# Side-chain changes in a minibinder against a YchJ-like protein

The target was a bacterial YchJ-like middle NTF2-like domain-containing protein.

Target sequence: MPSPPRDCPCGSGLRYRACCGRLHEGALAETPEALMRSRWSAFAVGLGDYLFDTLASSHPDRAAPRDAAVRELSRAREKQRFMRLSVLHASASGDEGEVLFVARIFEKGADRSFAELSRFTREDGAWRYESGVLVPGDRLPDDPSTMTREDFLALASEA

Starting binder sequence: MKVFFVEIEASKEEVKKFLERLGGIEFEEEEGIPRVRVVKKVSSNLSKTFLELAKEGKIKKLSESPNGLQSVEVLKEDTIRVRFMAVEE

Computed backbone of the complex, before any changes:
């Protein structure tokens, strides 16, 4: 079994065990942002069970048999390098929430970076990832770190 | 049982028609922002319908790609790319 990373892959600046590692061991995410960061870290570490279990009941990947989906989710790190996560906006109201982030990812040397506005729902007291809409990196401004929610929506609605 | 990814890159209208033919997955828009969600258990016959659509040149079957959760991507010029896991029996 590979050793856990020392620093949290989500880029919080905290040690993994004090950050996303707590959620991977059973603590519930307190916010959609905490969940999103924990899912990013789970992809980087290969925690397919965690990734599957944090999907909302309405998520398309729930349609696949669990064992098969977990295997594919665990293997993402074999083909993708999860370089950097930048959270630009996060909010929650009641049992619904959203996070806007930019992901820097490489796959076989190709830049597969994107921005995503992710939607989250709380089901049975736990935040779950429901859906997301992505805009590929080549459609983003040169410095996406200043992009607002409204800027993103304008890009996502142009299609 | 074999898992694969279905990828369709087409206009919003074409994607909506594709998902209606598959059943169990709905295409929605909220202020022009596309969203895809599962509303019923998707049938094991999904692979047959997918193959019929692939022969028509509208979708691409990707071998066991571990690209993680990418459901809806908005490309340029009225084009979106939708990806989801499917099972081939």
């Amino acid at each position: 079994m590979p050793s856990p990373p020392r620093d949290c892959p989500c880029g919080s600046g905290l040690r993994y065990r004090a950050c996303c590692g707590r959620l991977h061991e059973g603590a519930l995410a307190e916010t959609p942002e905490a969940l999103m960061r924990s899912r990013w870290s789970a992809f980087a570490v290969g925690l397919g069970d965690y990734l599957f279990d944090t999907l909302a009941s309405s998520h398309p990947d729930r349609a696949a048999p669990r064992d098969a989906a977990v295997r594919e989710l665990s293997r993402a790190r074999e083909k993708q390098r999860f370089m950097r996560l930048s959270v630009l906006h996060a909010s929650a109201s009641g049992d619904e929430g959203e996070v806007l982030f930019v992901a820097r990812i490489f796959e076989k040397g190709a830049d597969r970076s994107f921005a995503e506005l992710s939607r989250f729902t709380r089901e049975d007291g736990a935040w779950r990832y429901e859906s997301g809409v992505l805009v590929p990196g080549d459609r983003l401004p040169d410095d996406p770190s200043t992009m607002t929610r409204e800027d993103f929506l304008a890009l996502a609605s142009e299609a | 049982m074999k898992v694969f990814f279905v990828e369709i890159e087409a206009s919003k209208e074409e994607v909506k028609k594709f998902l209606e033919r598959l059943g169990g997955i709905e295409f929605e828009e909220e202020e022009g922002i596309p969203r895809v969600r599962v509303v019923k258990k998707v049938s094991s016959n999904l692979s047959k319908t997918f193959l019929e659509l692939a022969k028509e040149g509208k979708i691409k079957k990707l071998s066991e790609s571990p690209n993680g959760l990418q459901s809806v991507e908005v490309l340029k010029e009225d084009t979106i790319r939708v990806r989801f896991m499917a099972v081939e029996e």

All structures and outcomes were computed rather than measured, so every effect on binding is a prediction.

## Step 1: Glu73Leu and Asp78Leu

Leucine replaced the binder's strand residue Glu73, which rested against target Leu134, and loop residue Asp78, which touched target Ala159. Modeling suggested much looser binding than for the incumbent (the best design so far, on which each step was built). Neither leucine could be placed reliably, leaving the cause unclear, and the starting design was retained.

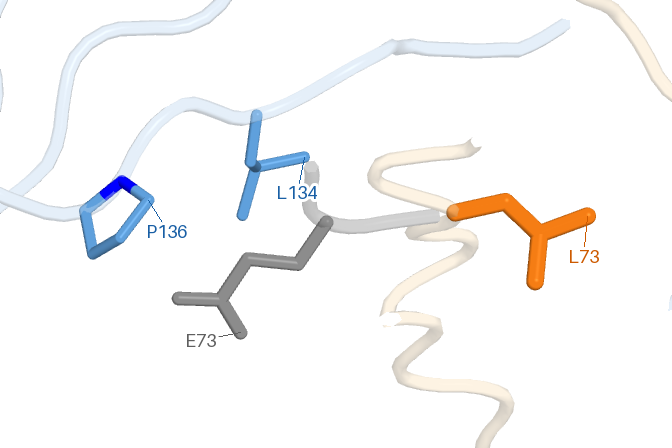
Glu73Leu is overlaid on the earlier pose, with the old side chain gray, the new one orange, and target Leu134 and Pro136 blue. The close-ups each come from a single predicted structure, whose polar contacts are dashed; a bond that most other predictions lack is treated as absent in the text.

## Step 2: Lys12Glu and Pro34Lys

Before these changes, the binder's helical Lys12 hydrogen-bonded to the backbone of target Ala159, and Pro34, in strand 3, touched target Val133. Relative to the incumbent, the pair greatly weakened the predicted association. No dependable binding geometry emerged; either charge reversal or the loss of proline's rigid ring could have been responsible.

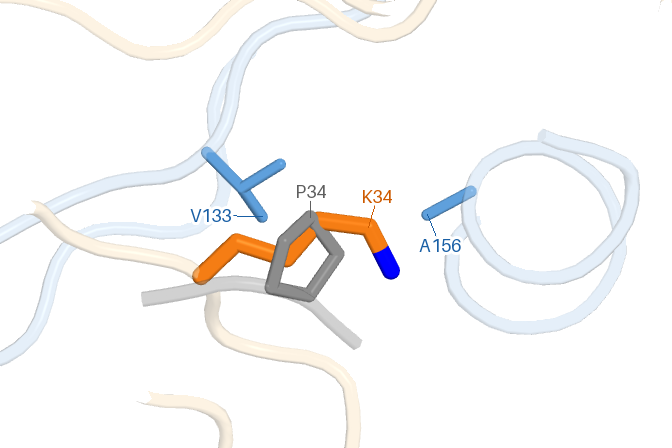
Pro34Lys is shown with target Val133 and Ala156.

## Step 3: Phe5Leu and Lys12Phe

Binder Phe5, in strand 1, grazed target Glu72, while binder Lys12 bonded to target Ala159. With both changed, predicted affinity sank below the incumbent's. Neither replacement maintained contact with the target. Phenylalanine's side chain cannot donate lysine's hydrogen bond, which may have contributed.

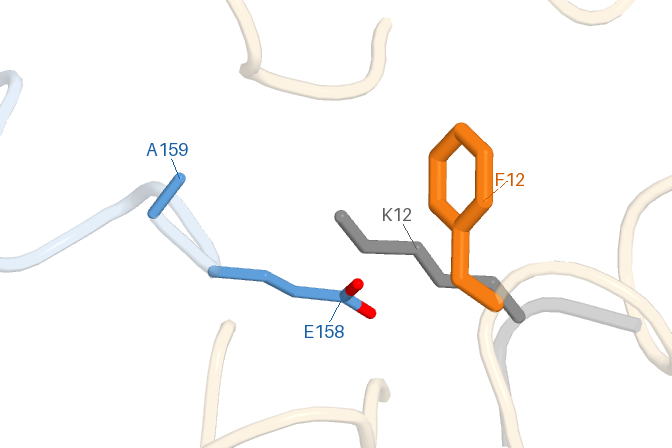
Lys12Phe is shown with target Glu158 and Ala159.

## Step 4: Ile33Leu and Val38Leu

In binder strand 3, Ile33 lay against target Val133, Leu153, Ala156 and Ser157, while Val38 touched target Pro60 and shared a backbone hydrogen bond with target Ser58. Grafting leucine onto both positions improved the modeled grip, and this variant became the incumbent.

Binder Leu33 kept target Val133 and Leu153, while binder Leu38 preserved the backbone bond and met target Ser58, Arg62 and Ala63. Binder Glu31 and Glu64 gained salt bridges to target Arg149 and Lys108, respectively. Leucine branches farther from the backbone than either predecessor and may have fitted better, although this step did not separate the changes.

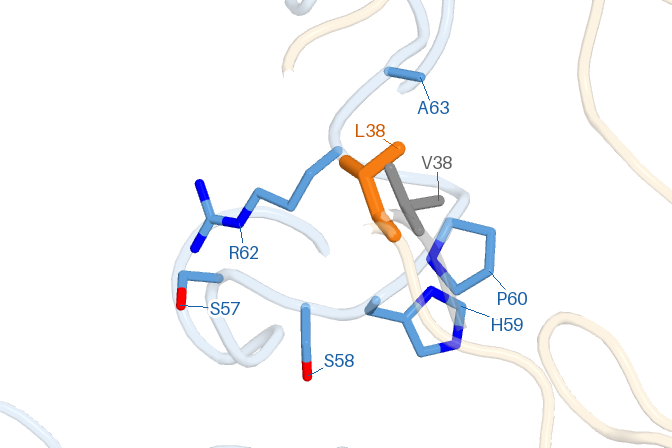
Val38Leu is shown with target Ser58, Pro60, Arg62 and Ala63.

## Step 5: Arg35Gly and Gly68Leu

Binder Arg35, in strand 3, formed a salt bridge with target Glu130 but pressed against the like-charged target Arg119; the binder's loop residue Gly68 had no lasting partner. After both changes, computed affinity roughly held, and the incumbent stayed. Binder Gly35 lost contact, while binder Leu68 reached target Phe43 and Phe82, so a hydrophobic gain may have offset a loss.

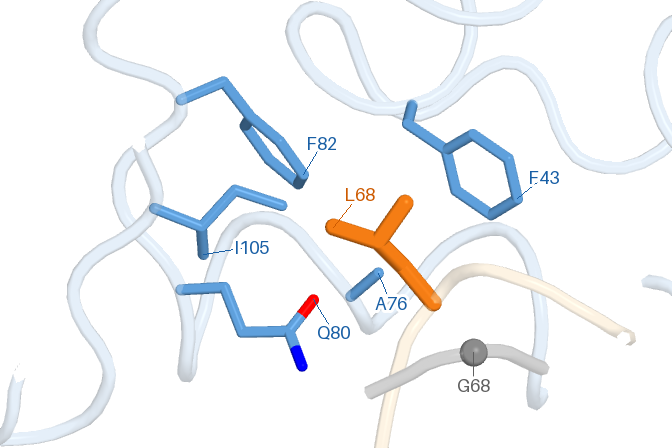
Gly68Leu is shown with target Phe43 and Phe82, with the old binder overlaid on the new pose.

## Step 6: Val3Phe and Leu38Ser

Binder Val3, in strand 1, touched target Ala68 and Glu72, and binder Leu38 lay against target Ser58, Arg62 and Ala63. For predicted binding, changing both was highly detrimental. The binder shifted, its Phe3 meeting target Pro65 and Ala68, while its Ser38 lost the backbone bond and only brushed target Pro60. Serine was perhaps too small and polar, though the added phenylalanine could also have displaced the binder.

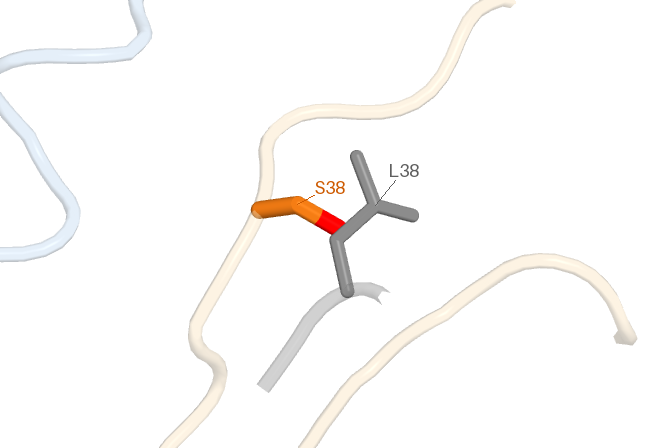
Leu38Ser is shown with the old binder overlaid on the new pose and no target residue near enough to draw.

## Step 7: Pro34Lys and Glu64Ser

Binder Pro34 touched target Val133; the binder's loop residue Glu64 contacted target Lys79 and paired with target Lys108, close to the like-charged target Glu107. The modeled complex suggested that the changes loosened binding severely. In a shifted pose, binder Lys34 hydrogen-bonded to the backbone of target Ala156, and binder Ser64 made only glancing contacts. Both variants carrying Pro34Lys had fared badly, implicating the loss of proline without isolating it.

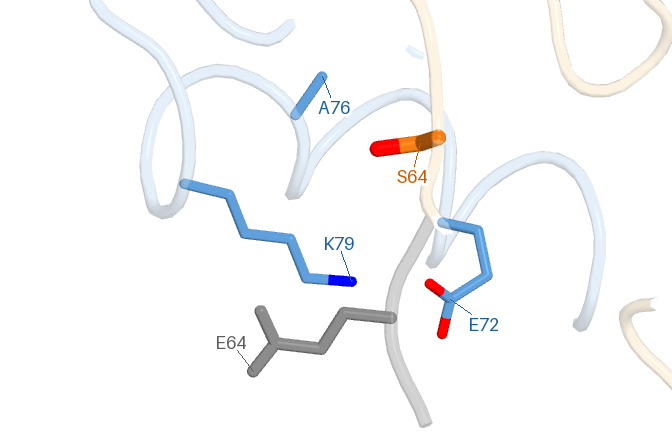
Glu64Ser is shown with target Glu72, Ala76 and Lys79, with the old binder overlaid on the new pose.

## Step 8: Leu33Ala and Arg35Ala

Alanine replaced binder Leu33, which touched target Val133 and Leu153, and binder Arg35, which engaged target Arg119 and Glu130. Relative to the incumbent, this weakened the predicted association. Binder Ala33 touched target Val133 and Ala156 but missed Leu153, and binder Ala35 had no persistent partner. The short side chains probably left this surface poorly covered.

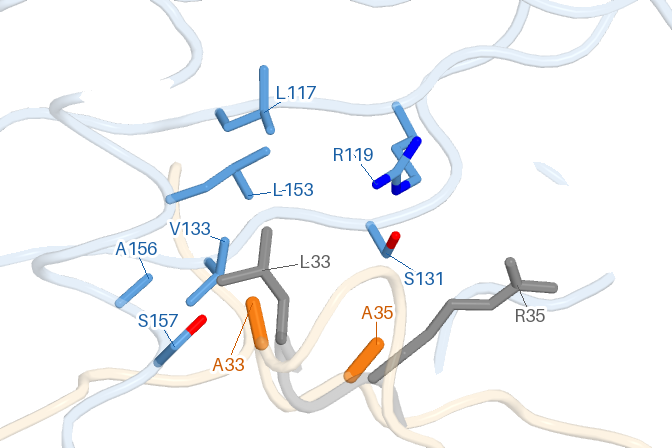
Leu33Ala and Arg35Ala are shown with target Arg119, Val133, Leu153 and Ala156.

## Step 9: Leu33Ile and Leu38Phe

These changes replaced binder Leu33, beside target Val133 and Leu153, and binder Leu38, beside target Ser58, Arg62 and Ala63. The variant's expected affinity fell far below the incumbent's. Binder Ile33 recovered its original contacts, and binder Phe38 kept the backbone bond but leaned on target Pro60 and Ala63. The pose moved and the salt bridges to target Arg149 and Lys108 disappeared, suggesting that side-chain shape in this strand influenced how the whole binder sat.

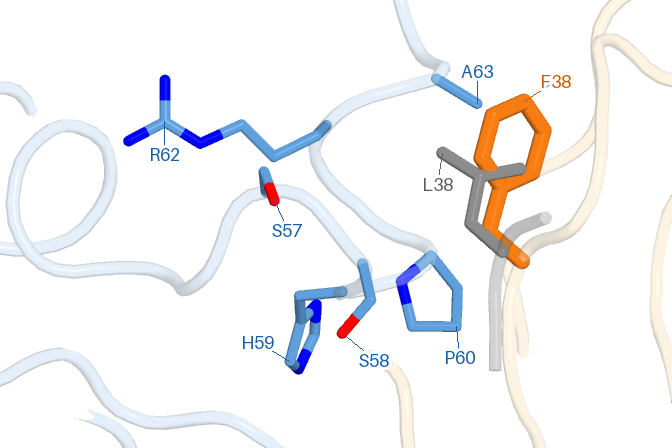
Leu38Phe is shown with target Ser58, Pro60, Arg62 and Ala63.

## Step 10: Asn67His

Asn67, in a binder loop, only skimmed target Gln80, Arg112 and Leu134. For predicted binding, histidine here was beneficial, and the change was carried forward. Binder His67 settled against target Arg112 and Leu134, probably because its flat ring offered a broader surface than the amide while remaining polar enough for a charged neighbor.

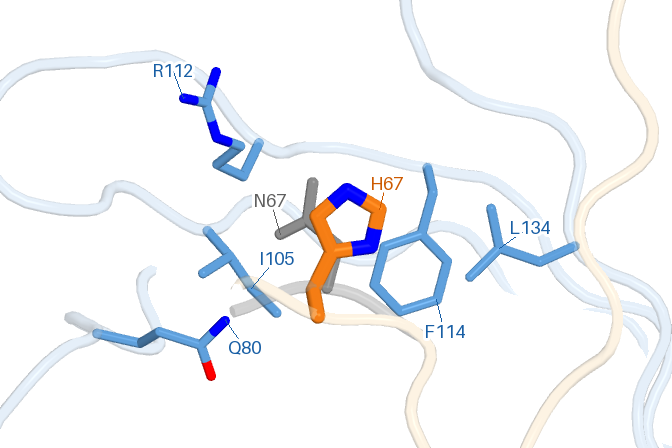
Asn67His is shown with target Gln80, Arg112, Phe114 and Leu134.

## Step 11: Val3Leu and Leu75Glu

Binder Val3 now touched target Ala68, and Leu75, in binder strand 5, rested on target Pro136. Introducing both changes greatly loosened the incumbent's modeled grip. Binder Leu3 reached target Ala68 and Glu72, but binder Glu75 left the proline and scarcely met target Arg139. Trading a nonpolar contact for an unpaired charge seemed the likelier cause, though it was not tested alone.

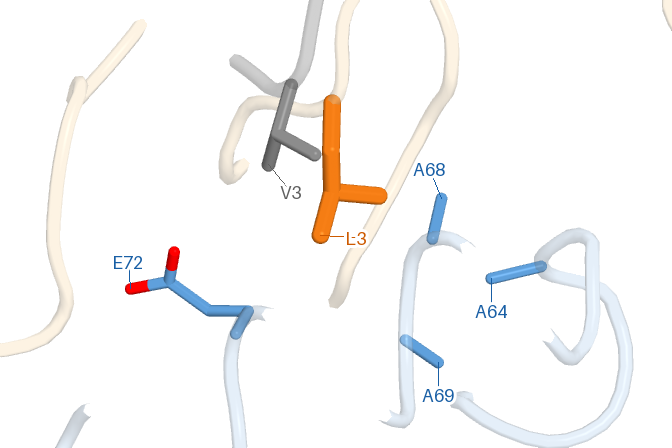
Val3Leu is shown with target Ala64, Ala68, Ala69 and Glu72.

## Step 12: Leu33Ile

Binder Leu33, against target Val133 and Leu153, reverted to isoleucine with no accompanying change. As a result, computed affinity decreased sharply. Binder Ile33 kept both partners and added target Ala156 and Ser157, while binder Met85 lost target Glu72. The contacts alone did not explain so large a drop; branching next to the backbone may have suited the site poorly.

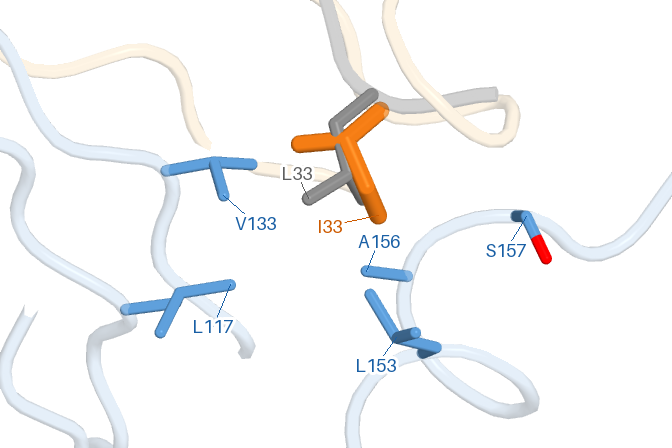
Leu33Ile is shown with target Val133, Leu153, Ala156 and Ser157.

## Step 13: Leu38Gln

Glutamine replaced binder Leu38, which contacted target Ser58, Arg62 and Ala63. The modeled complex suggested looser binding than the incumbent's. Binder Gln38 kept the backbone bond but lay against target Pro60 and Ala63, and binder Arg37 lost its salt bridge to target Glu130. Like valine, serine and phenylalanine, glutamine missed target Arg62, hinting that leucine's particular shape mattered.

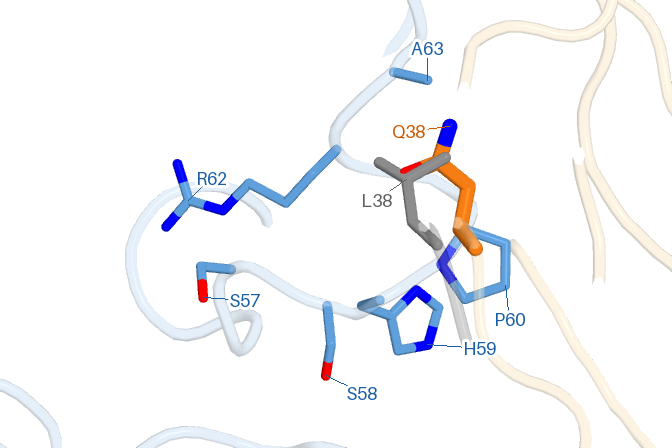
Leu38Gln is shown with target Ser58, Pro60, Arg62 and Ala63.

## Step 14: Phe5Tyr and Arg35Trp

Binder Phe5 rested on target Glu72, while binder Arg35 touched target Arg119 and Ser131 and paired with target Glu130. With both changed, predicted affinity rose, and the variant became the incumbent.

Binder Tyr5 hydrogen-bonded to target Glu72, and binder Trp35 spread across target Leu117, Arg119, Ser131, Gly132 and Val133. Broader coverage and relief of charge repulsion plausibly outweighed the lost salt bridge, but tyrosine's new bond could equally have supplied the gain.

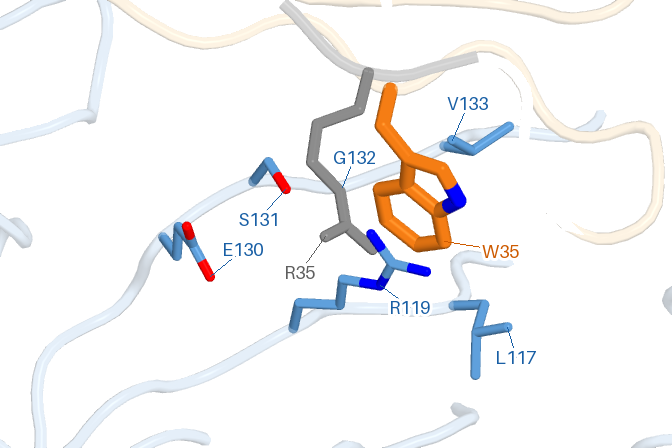
Arg35Trp is shown with target Leu117, Arg119, Glu130, Ser131, Gly132 and Val133.

## Step 15: Glu31Asn and Glu77Gly

In the binder's loops, Glu31 formed a salt bridge with target Arg149 and touched target Leu153, while Glu77 met target Ala159. Changing both left predicted affinity far below the incumbent's. Binder Asn31 made no sustained contact, and binder Gly77 merely grazed target Glu158 and Ala159. The lost charge pair was a likely contributor, possibly alongside glycine's flexibility.

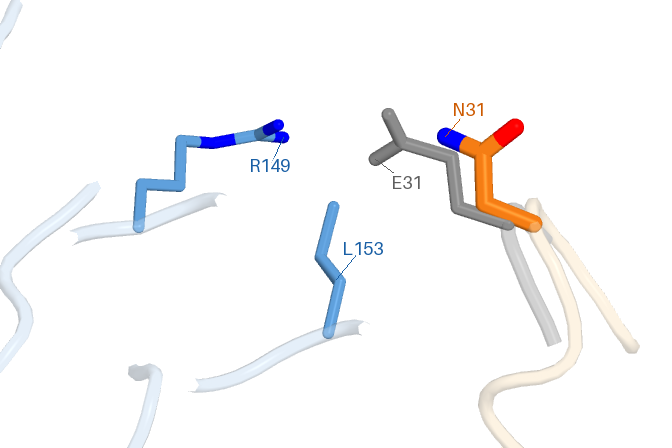
Glu31Asn is shown with target Arg149 and Leu153.

## Step 16: Met1Asp and Pro66Lys

The binder's terminal Met1 touched target Pro65, and the backbone of its loop residue Pro66 hydrogen-bonded to target Gln80. Grafting these changes onto the incumbent greatly loosened its predicted grip. Binder Asp1 disengaged, and binder Lys66 lost the hydrogen bond, only brushing target Glu72. Both the lost nonpolar contact and a less constrained loop may have mattered.

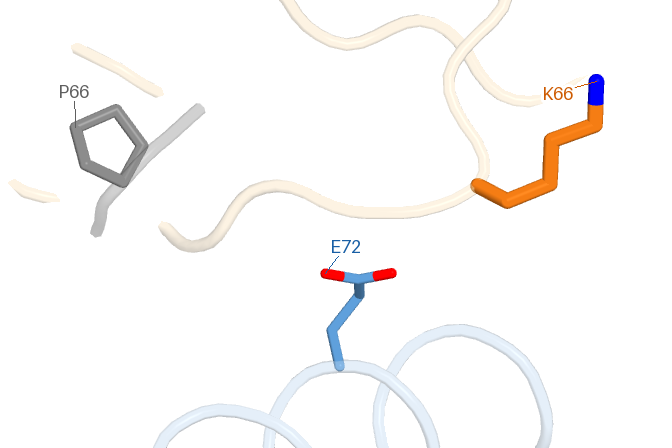
Pro66Lys is shown with target Glu72, with the old binder overlaid on the new pose.

## Step 17: Val74Arg and Lys76Pro

In binder strand 5, Val74 touched target Ala156 and hydrogen-bonded through its backbone to target Leu134 and Arg139; binder Lys76 just reached that arginine. With the changes, computed affinity decreased steeply. Binder Arg74 kept those contacts and added a bond to the backbone of target Ala156, while binder Pro76 lay against target Arg139. However, the pose shifted and binder Tyr5 exchanged target Glu72 for Asp61. Arginine's bulk or proline's constrained backbone may have distorted the strand's fit.

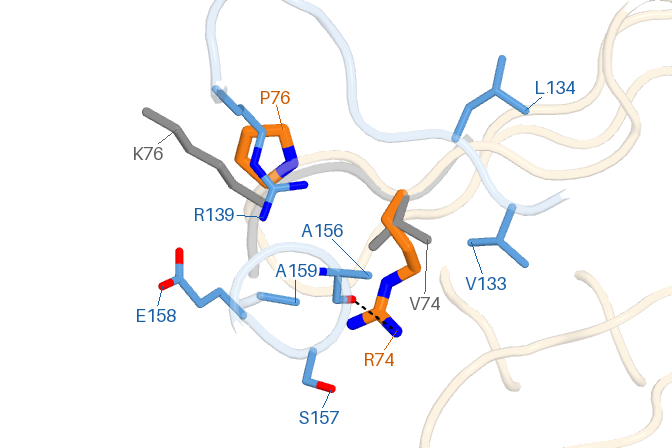
Val74Arg and Lys76Pro are shown with target Leu134, Arg139 and Ala156.

## Step 18: Leu33Phe

Phenylalanine replaced binder Leu33, which by now touched target Val133, Phe152 and Leu153. For predicted binding, this was strongly detrimental. The ring additionally reached target Leu117 and Ala156, but binder Tyr5 lost its hydrogen bond and binder Glu31 its salt bridge. The larger side chain probably fitted only at the expense of interactions elsewhere.

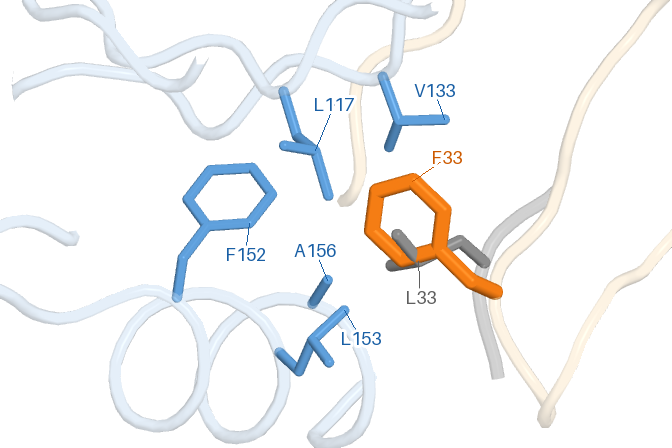
Leu33Phe is shown with target Leu117, Val133, Phe152, Leu153 and Ala156.

## What the predictions favored

The best design came from step 14 and carried Phe5Tyr, Ile33Leu, Arg35Trp, Val38Leu and Asn67His. It was predicted to bind far better than the starting design, with a confidently modeled interface.

Final binder sequence: MKVFYVEIEASKEEVKKFLERLGGIEFEEEEGLPWVRLVKKVSSNLSKTFLELAKEGKIKKLSESPHGLQSVEVLKEDTIRVRFMAVEE

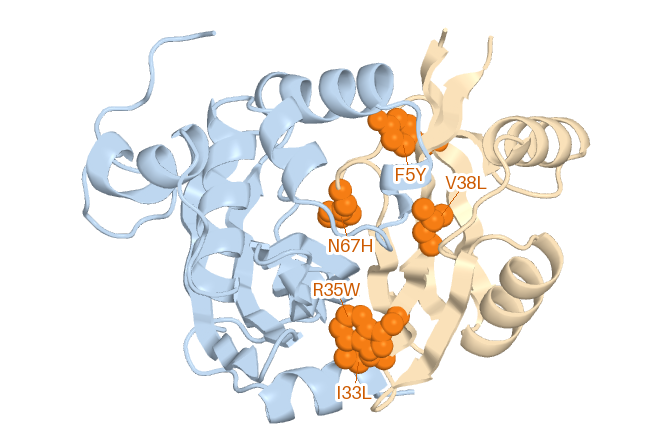
The final complex is shown with the target pale blue, the binder pale orange, and side chains that differ from the start as orange spheres.

Single changes gave the firmest guidance. The predictions favored leucine at binder position 33, against target Val133, Phe152 and Leu153; leucine at 38, against target Ser58, Arg62 and Ala63; and histidine at 67, against target Arg112 and Leu134.

Paired changes gave less direct support to binder Tyr5 as a hydrogen-bond donor to target Glu72, binder Trp35 as a broad, uncharged partner for target Arg119, and binder Glu31 opposite target Arg149. They also argued for keeping the binder's Pro34, Pro66, Val74 and Leu75. Backbone hydrogen bonds anchored the modeled interface, joining binder Leu38 to target Ser58 and binder Val72 and Val74 to target Leu134.

The predictions disfavored isoleucine or phenylalanine at binder position 33, glutamine at 38 and, more tentatively, charges in place of nonpolar contacts or proline in strand 5. Touching more of the target was not enough: the favored side chains fitted their own sites while leaving the binder's main interactions elsewhere intact.